A cysteine sits in a loop between helices, with small hydrophobic residues beside it and acidic side chains on either flank. This is our site, on a HEAT repeat domain-containing protein from Actinomycetes, and our binder is a nanobody. The structures are models, so every effect on binding is a prediction, with no measurement behind it.

Here is the target: MERLANLAAPLAAPGLGEVLCSIIERDISGLNTEDLVEILGDIGASEAAGSIFRMLQRRIAFDKPAYWLAQKSILALSEFGTEEADEYLRDMTRSDWPDPVRWHAAVALCVEDDLGFDEDRMLGHS

And here is the starting nanobody: QVQLQESGGGLVQAGGSLRLSCAASGRTGIIRVMGWFRKAPGKEREFVAAIKLMSGSIYYADSVKGRFAFSRDNAKNTVYLQMNSLKPEDTAVYYCVARSGGPSYIDSEESYDYWGQGTQVTVSS

Computed backbone of the complex, before any changes:
């Protein structure tokens, strides 16, 4: 969006989902990425699943302790309802992700009980 | 956005069998759980059975365990309830139910966002 806003380009624009994917793929500080991900979920832009997943991988170290970006990313992926999005959610239940992210991904897939996850343990509450 | 259509109900003698079907349509990719509730006259809706689609785990109410068998086809948009050894107390309207993701109590009717119109099962003595 920002890159295109500075150009005297043809008036035809890609769809909103494609534009937001392009923005998310760039690592631009100062953007409200949580809002962009929420919009992608709201409009059903399931083509963004990979963009959201890669963005979250890059930013997860800065999302602690509340993991708000991860939570919104997981919600968007769940709302897409595609096999690709579900594969990303399943990956986020694995041990190389922070426990709170694993919990939220498992809940989105309704597998938290099957994985033996406990909310208090995974979120660090007791 | 998700529609559920039951079929297969009817009248059957005690000890007999019926197979219920439920077809989901619409935004079926968001469905994580499908199941069955039933409503007998003068009683509250009762959980019968459910499947978690991602894990394949199947849950039964104690009253039907061993007599009813839950299954789905390979497309995962249709589920079946095979009801064997039917008793008069199984007489009810059977509702197909579904829900998307999030924490849930598998046997609570409030956990289900989508409900079919119901199909009557009548078991004569």
């Amino acid at each position: 969006m920002e890159r295109l806003a500075n150009l005297a380009a043809p008036l035809a624009a890609p769809g909103l989902g494609e534009v937001l994917c392009s923005i998310i793929e760039r690592d631009i500080s100062g953007l409200n990425t949580e809002d962009l991900v929420e919009i992608l979920g709201d409009i059903g832009a399931s083509e963004a699943a990979g963009s959201i997943f890669r963005m979250l991988q890059r930013r997860i170290a800065f999302d602690k302790p509340a993991y708000w970006l991860a939570q919104k990313s997981i919600l968007a992926l769940s709302e897409f309802g595609t096999e690709e999005a579900d594969e990303y959610l399943r990956d986020m239940t694995r041990s190389d992700w922070p426990d709170p992210v694993r919990w939220h991904a498992a809940v989105a897939l309704c597998v938290e009980d099957d994985l033996g996850f406990d909310e208090d343990r995974m979120l660090g509450h007791s | 956005q998700v529609q559920l259509q039951e079929s297969g109900g009817g009248l059957v003698q005690a000890g007999g069998s019926l197979r219920l079907s439920c077809a989901a349509s619409g935004r079926t990719g968001i469905i994580r759980v499908m199941g069955w509730f039933r409503k007998a006259p003068g009683k509250e809706r009762e959980f019968v059975a459910a499947i978690k689609l991602m894990s394949g785990s199947i849950y039964y109410a104690d009253s039907v365990k061993g007599r009813f068998a839950f299954s789905r086809d390979n497309a995962k948009n249709t589920v079946y309830l095979q009801m064997n050894s039917l008793k008069p107390e199984d007489t009810a309207v059977y509702y197909c139910v579904a829900r998307s993701g999030g924490p849930s109590y598998i046997d609570s009717e409030e956990s289900y966002d989508y409900w079919g119109q119901g199909t009557q099962v009548t078991v004569s003595s």

Numbering is sequential along each chain, not by an antibody scheme. At the outset, the nanobody's CDR1 meets the target's Glu79, Asp86 and Cys110, CDR2 reaches its Asp114, and CDR3 lies against its Val107. We compare each variant with the template, the best design so far.

## Position 57

We begin in CDR2 with asparagine in place of Ser57, and predicted affinity rises. Both side chains hydrogen-bond to the target's Asp114. Elsewhere, the nanobody's Arg32 gains a hydrogen bond to target Ser78, and its Ser104 bonds to target Glu112, so the benefit may come from a resettled interface. This becomes the template.

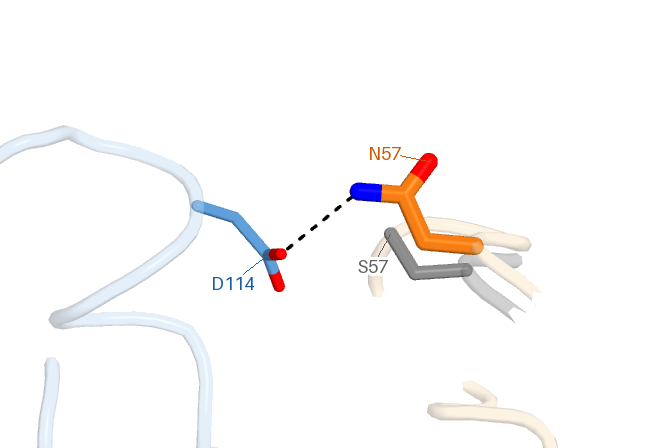
Asparagine (orange) in place of Ser57 (gray), with the target's Asp114 (blue). These views use one predicted model apiece and draw its polar contacts as dashes; the discussion ignores those that don't recur across predictions.

## Position 52

Asparagine in place of Lys52, also in CDR2, brings a large predicted loss. The lysine forms a salt bridge with the target's Asp114, whereas the variant cannot be placed reliably on the target. In this template, that charge pair may help fix the orientation.

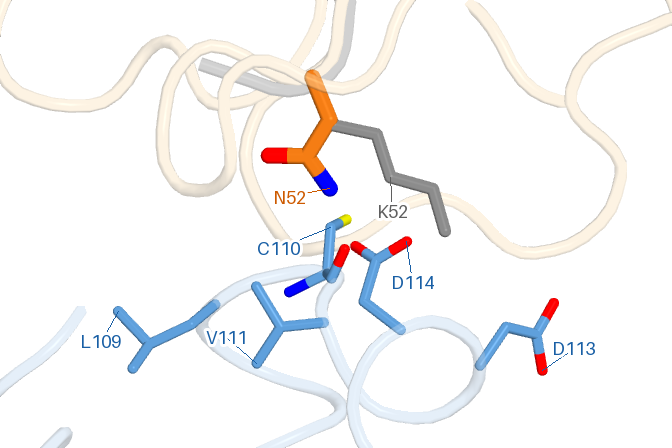
Asparagine in place of Lys52, laid onto the earlier pose, with target Leu109, Cys110, Val111, Asp113 and Asp114.

## Positions 27 and 104

With proline in place of Arg27 and arginine in place of Ser104, the variant scores far below the template. Arg27's hydrogen bond to the backbone of target Glu79 disappears, as do Ser104's bonds to target Glu112. Neither replacement finds a lasting partner, although the nanobody's Lys52 gains a salt bridge to target Asp113. We cannot apportion the loss.

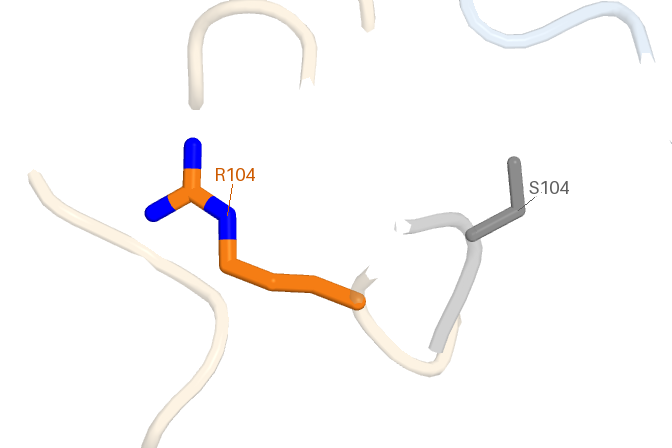
Arginine in place of Ser104, with the old binder laid onto the new pose and no target residue close enough to draw.

## Position 103

Isoleucine in place of Pro103, in CDR3, is computed to be strongly unfavorable. Proline rests against the target's Val107; isoleucine only grazes it, and neighboring Ser104 loses a hydrogen bond to target Glu112. Hydrophobicity alone seems insufficient, perhaps because proline's ring also shapes the loop.

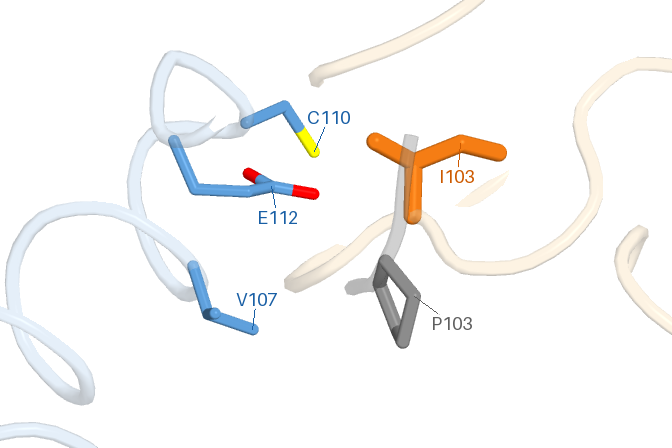
Isoleucine in place of Pro103, with target Val107, Cys110 and Glu112.

## Position 104

Glycine in place of Ser104 gives a predicted gain. Serine's hydrogen bonds to the target's Glu112 vanish, and glycine makes no persistent contact, so the contacts do not explain this. Glycine may allow an easier turn in CDR3. The template now carries Asn57 and Gly104.

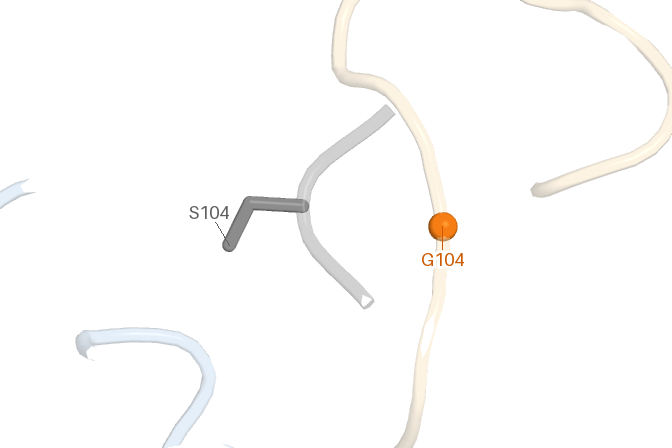
Glycine in place of Ser104, with the old binder laid onto the new pose and no target residue near enough to show.

## Back to position 103

With serine in place of Pro103, predicted affinity falls. The small polar side chain hardly reaches the target's Val107, and the nanobody's Tyr59 loses a hydrogen bond that it makes to target Asp114 in the template. Again, proline's shape seems to matter.

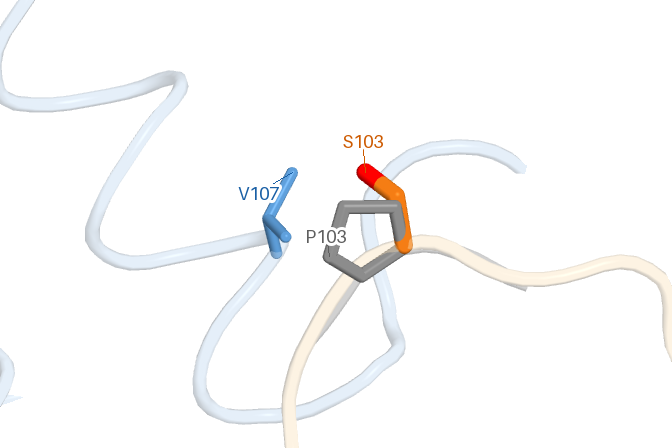
Serine in place of Pro103, with target Val107.

## Positions 30 and 57

Next come serine in place of Ile30 and lysine in place of Asn57, for a large predicted loss. In CDR1, isoleucine's packing against target Glu79 dwindles to a light touch. In CDR2, both position 57 and Tyr59 lose their hydrogen bonds to target Asp114. Either mutation could contribute.

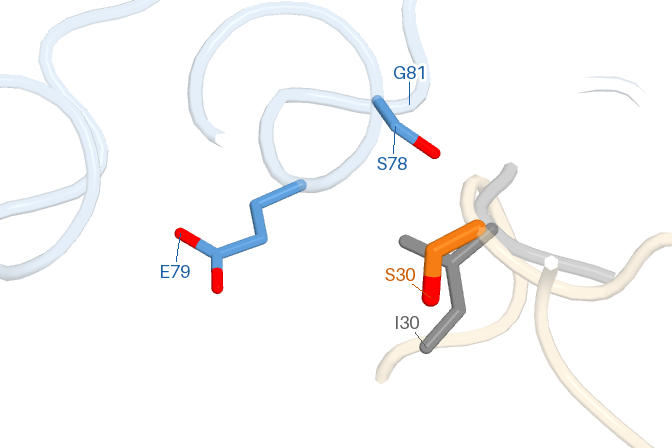
Serine in place of Ile30, with target Ser78, Glu79 and Gly81.

## Position 55

Valine in place of Ser55, in CDR2, scores below the template. Serine hydrogen-bonds to the target's Asp114; valine can only lean against it and target Val111. The nanobody's Arg32 also loses its bond to target Ser78, and its Met54 a backbone bond to target Arg90. Here the added packing apparently does not repay the polar losses.

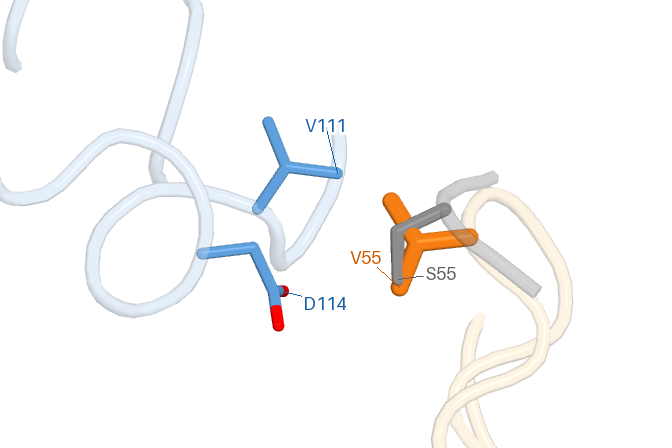
Valine in place of Ser55, with target Val111 and Asp114.

## Back to position 57

Tyrosine in place of Asn57 is computed to be unfavorable. The larger residue lies against target Asp114 without hydrogen-bonding to it, and the nanobody's Arg32 lets go of target Ser78. A compact donor seems to suit this carboxylate better.

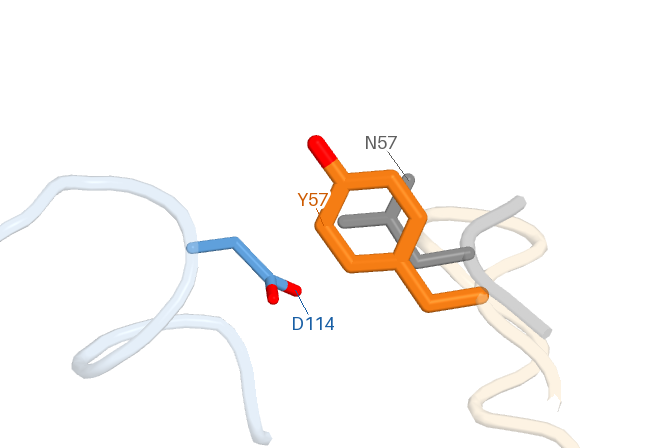
Tyrosine in place of Asn57, with target Asp114.

## Positions 32 and 102

Take lysine in place of Arg32, with arginine in place of Gly102, and predicted affinity falls. Lysine keeps the salt bridge to target Asp86 and the packing against Leu109 and Cys110, but lacks arginine's hydrogen bonds to target Ser78 and the Ala108 backbone. Meanwhile, position 102 loses its backbone-to-backbone bond with target Val107. Both losses are plausible causes.

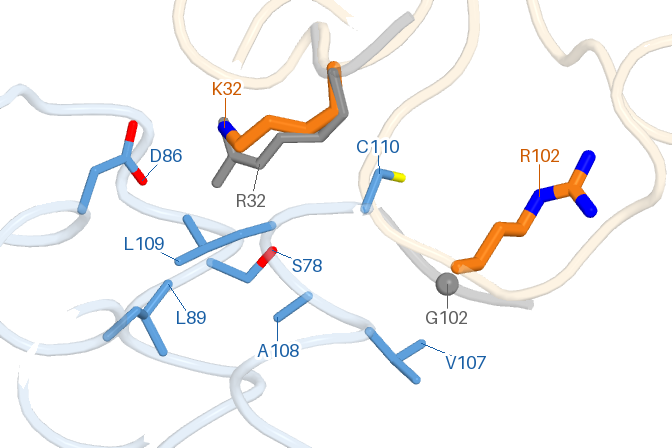
Lysine in place of Arg32 and arginine in place of Gly102, with target Ser78, Asp86, Leu89 and Val107 through Cys110.

## Positions 54 and 101

Tyrosine in place of Met54, together with leucine in place of Gly101, scores far below the template. Methionine nestles against target Leu109 and bonds through its backbone to target Arg90, while glycine skims target Val107, Ala108 and Cys110. The variant has no dependable pose. Added bulk at either position might be responsible.

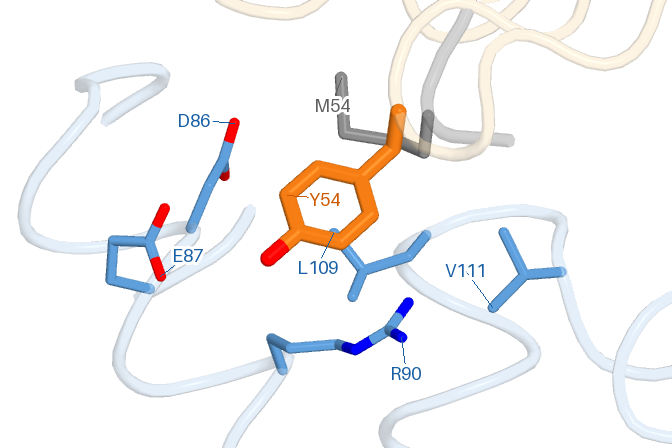
Tyrosine in place of Met54, with target Asp86, Glu87, Arg90, Leu109 and Val111.

## Positions 100 and 103

For asparagine in place of Ser100 and alanine in place of Pro103, the predicted loss is large. Position 100 just brushes target Cys110 either way, but alanine gives up proline's packing against target Val107. The nanobody's Arg32 and Tyr59 also lose hydrogen bonds. This fits the other proline replacements, though the mutations are not separated.

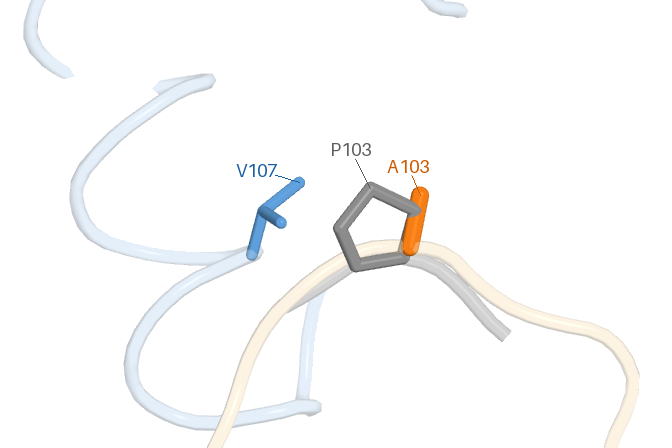
Alanine in place of Pro103, with target Val107.

## Back to position 55

Leucine in place of Ser55 yields a predicted loss. Like valine, it trades the hydrogen bond to target Asp114 for packing against that residue and Val111, and the nanobody's Met54 again releases target Arg90. A longer hydrophobe does not appear to rescue the trade in this template.

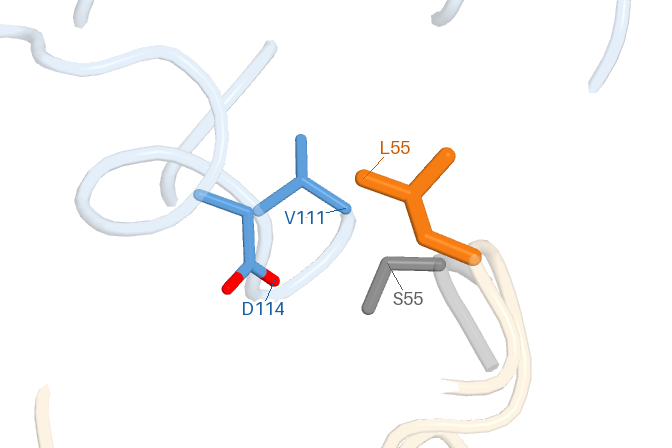
Leucine in place of Ser55, with target Val111 and Asp114.

## Position 30

Alanine in place of Ile30 is computed to be unfavorable. A methyl group scarcely reaches target Glu79, where isoleucine fits snugly. Although the nanobody's Arg32 gains a bond to the backbone of target Ser78, the lost packing probably matters more.

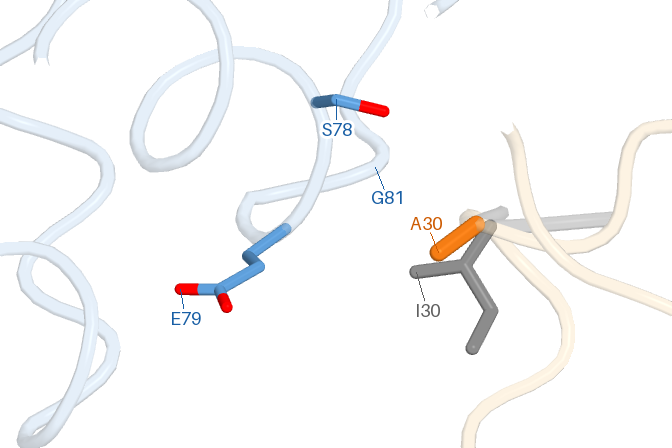
Alanine in place of Ile30, with target Ser78, Glu79 and Gly81.

## Position 57 again

With lysine in place of Asn57, now alone, predicted affinity falls. You might expect a salt bridge to target Asp114, but lysine makes only glancing contact, and asparagine's hydrogen bond is gone. Opposite charge seems to be of little use without suitable geometry.

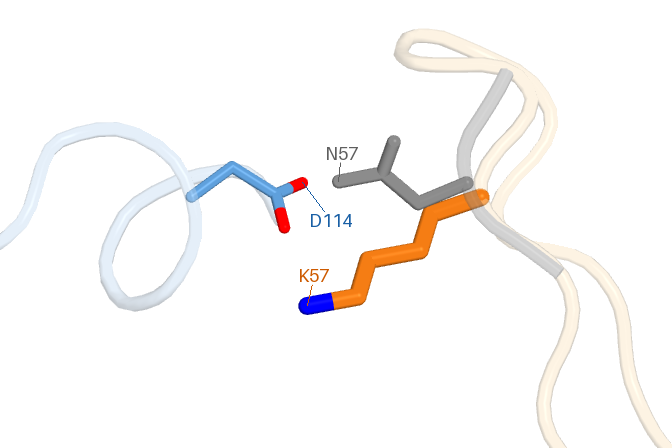
Lysine in place of Asn57, with target Asp114.

## Positions 29 and 32

Alanine in place of Gly29, paired with lysine in place of Arg32, scores far below the template. Position 29 stays marginal, near target Gly81. Lysine again retains the salt bridge to target Asp86 without the bonds to Ser78 and Ala108, while the nanobody's Lys52 gains one to the target's Cys110 backbone. The repeated pattern suggests that arginine's branched donor group matters, though neither variant isolates it.

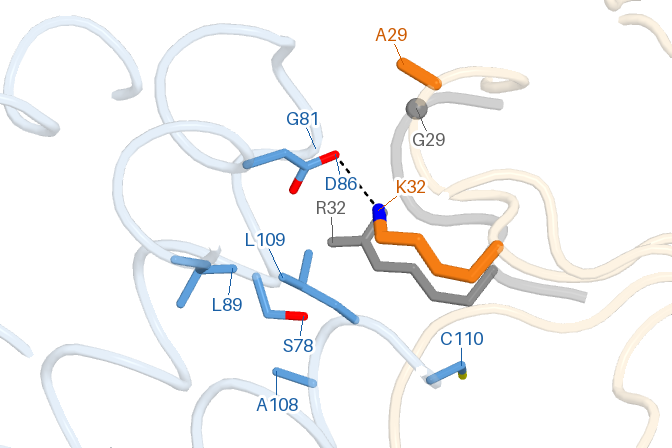
Lysine in place of Arg32 and alanine in place of Gly29, with target Ser78, Gly81, Asp86, Leu89, Ala108, Leu109 and Cys110.

## Positions 52 and 55

Asparagine in place of Lys52, combined with valine in place of Ser55, scores above the template. Lys52 by now only brushes the target, whereas asparagine hydrogen-bonds to the backbone of target Cys110. Valine settles against target Val111 and Asp114. The nanobody gives up hydrogen bonds from Ser55, Asn57 and Met54, along with Val33's packing against target Cys110.

Each mutation alone gave a predicted loss, so together they may let CDR2 sit differently. But asparagine was tried before Gly104 arrived, when lysine still held a salt bridge, so the changed template may also matter. Both are carried forward.

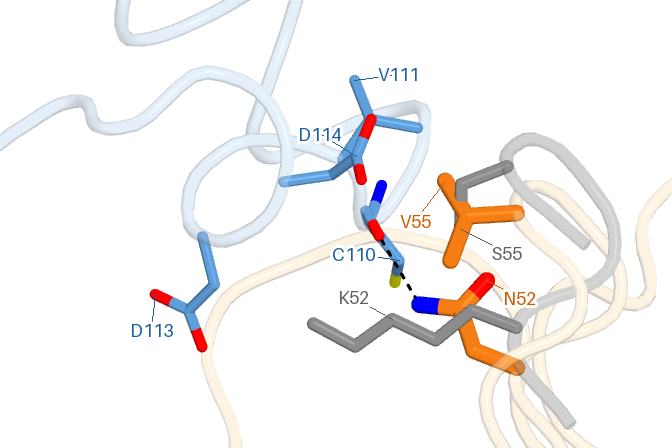
Valine in place of Ser55 and asparagine in place of Lys52, with target Cys110, Val111, Asp113 and Asp114.

## What this target wants

That variant, carrying Asn52, Val55, Asn57 and Gly104, is the best overall. It scores far above the start, and its interface is modeled with confidence.

Its sequence is: QVQLQESGGGLVQAGGSLRLSCAASGRTGIIRVMGWFRKAPGKEREFVAAINLMVGNIYYADSVKGRFAFSRDNAKNTVYLQMNSLKPEDTAVYYCVARSGGPGYIDSEESYDYWGQGTQVTVSS

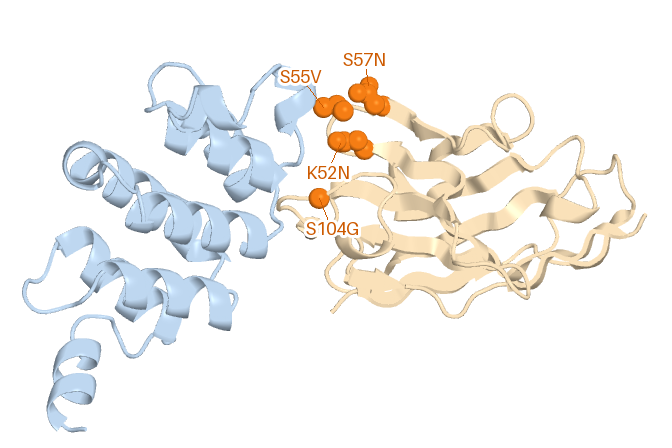
The final complex, with the target pale blue, the nanobody pale orange and side chains that differ from the start as orange spheres.

In CDR1, the predictions favor Arg32, whose charge and hydrogen-bond donors engage target Asp86, Ser78 and the Ala108 backbone while it lies along Leu109 and Cys110. Target Glu79 takes a salt bridge and a hydrogen bond from the nanobody's Arg27, and a sizable hydrophobe at position 30.

In CDR2, they favor Asn52 and Val55 as a pair, a short donor for the target's Cys110 backbone and a compact hydrophobe beside its Val111. The nanobody's flexible Met54 covers target Leu109 and Val111. In CDR3, they favor Gly102, bonded to the target's Val107 backbone, followed by proline and glycine, probably for loop shape.

The predictions argue against shrinking Ile30, replacing Pro103, putting lysine or tyrosine at 57, or adding a hydrophobe at 55 on its own. More tentatively, they disfavor lysine at 32 and extra bulk at 54, 101 or 102. On this acidic site, they reward well-placed donors and close fit more than added positive charge.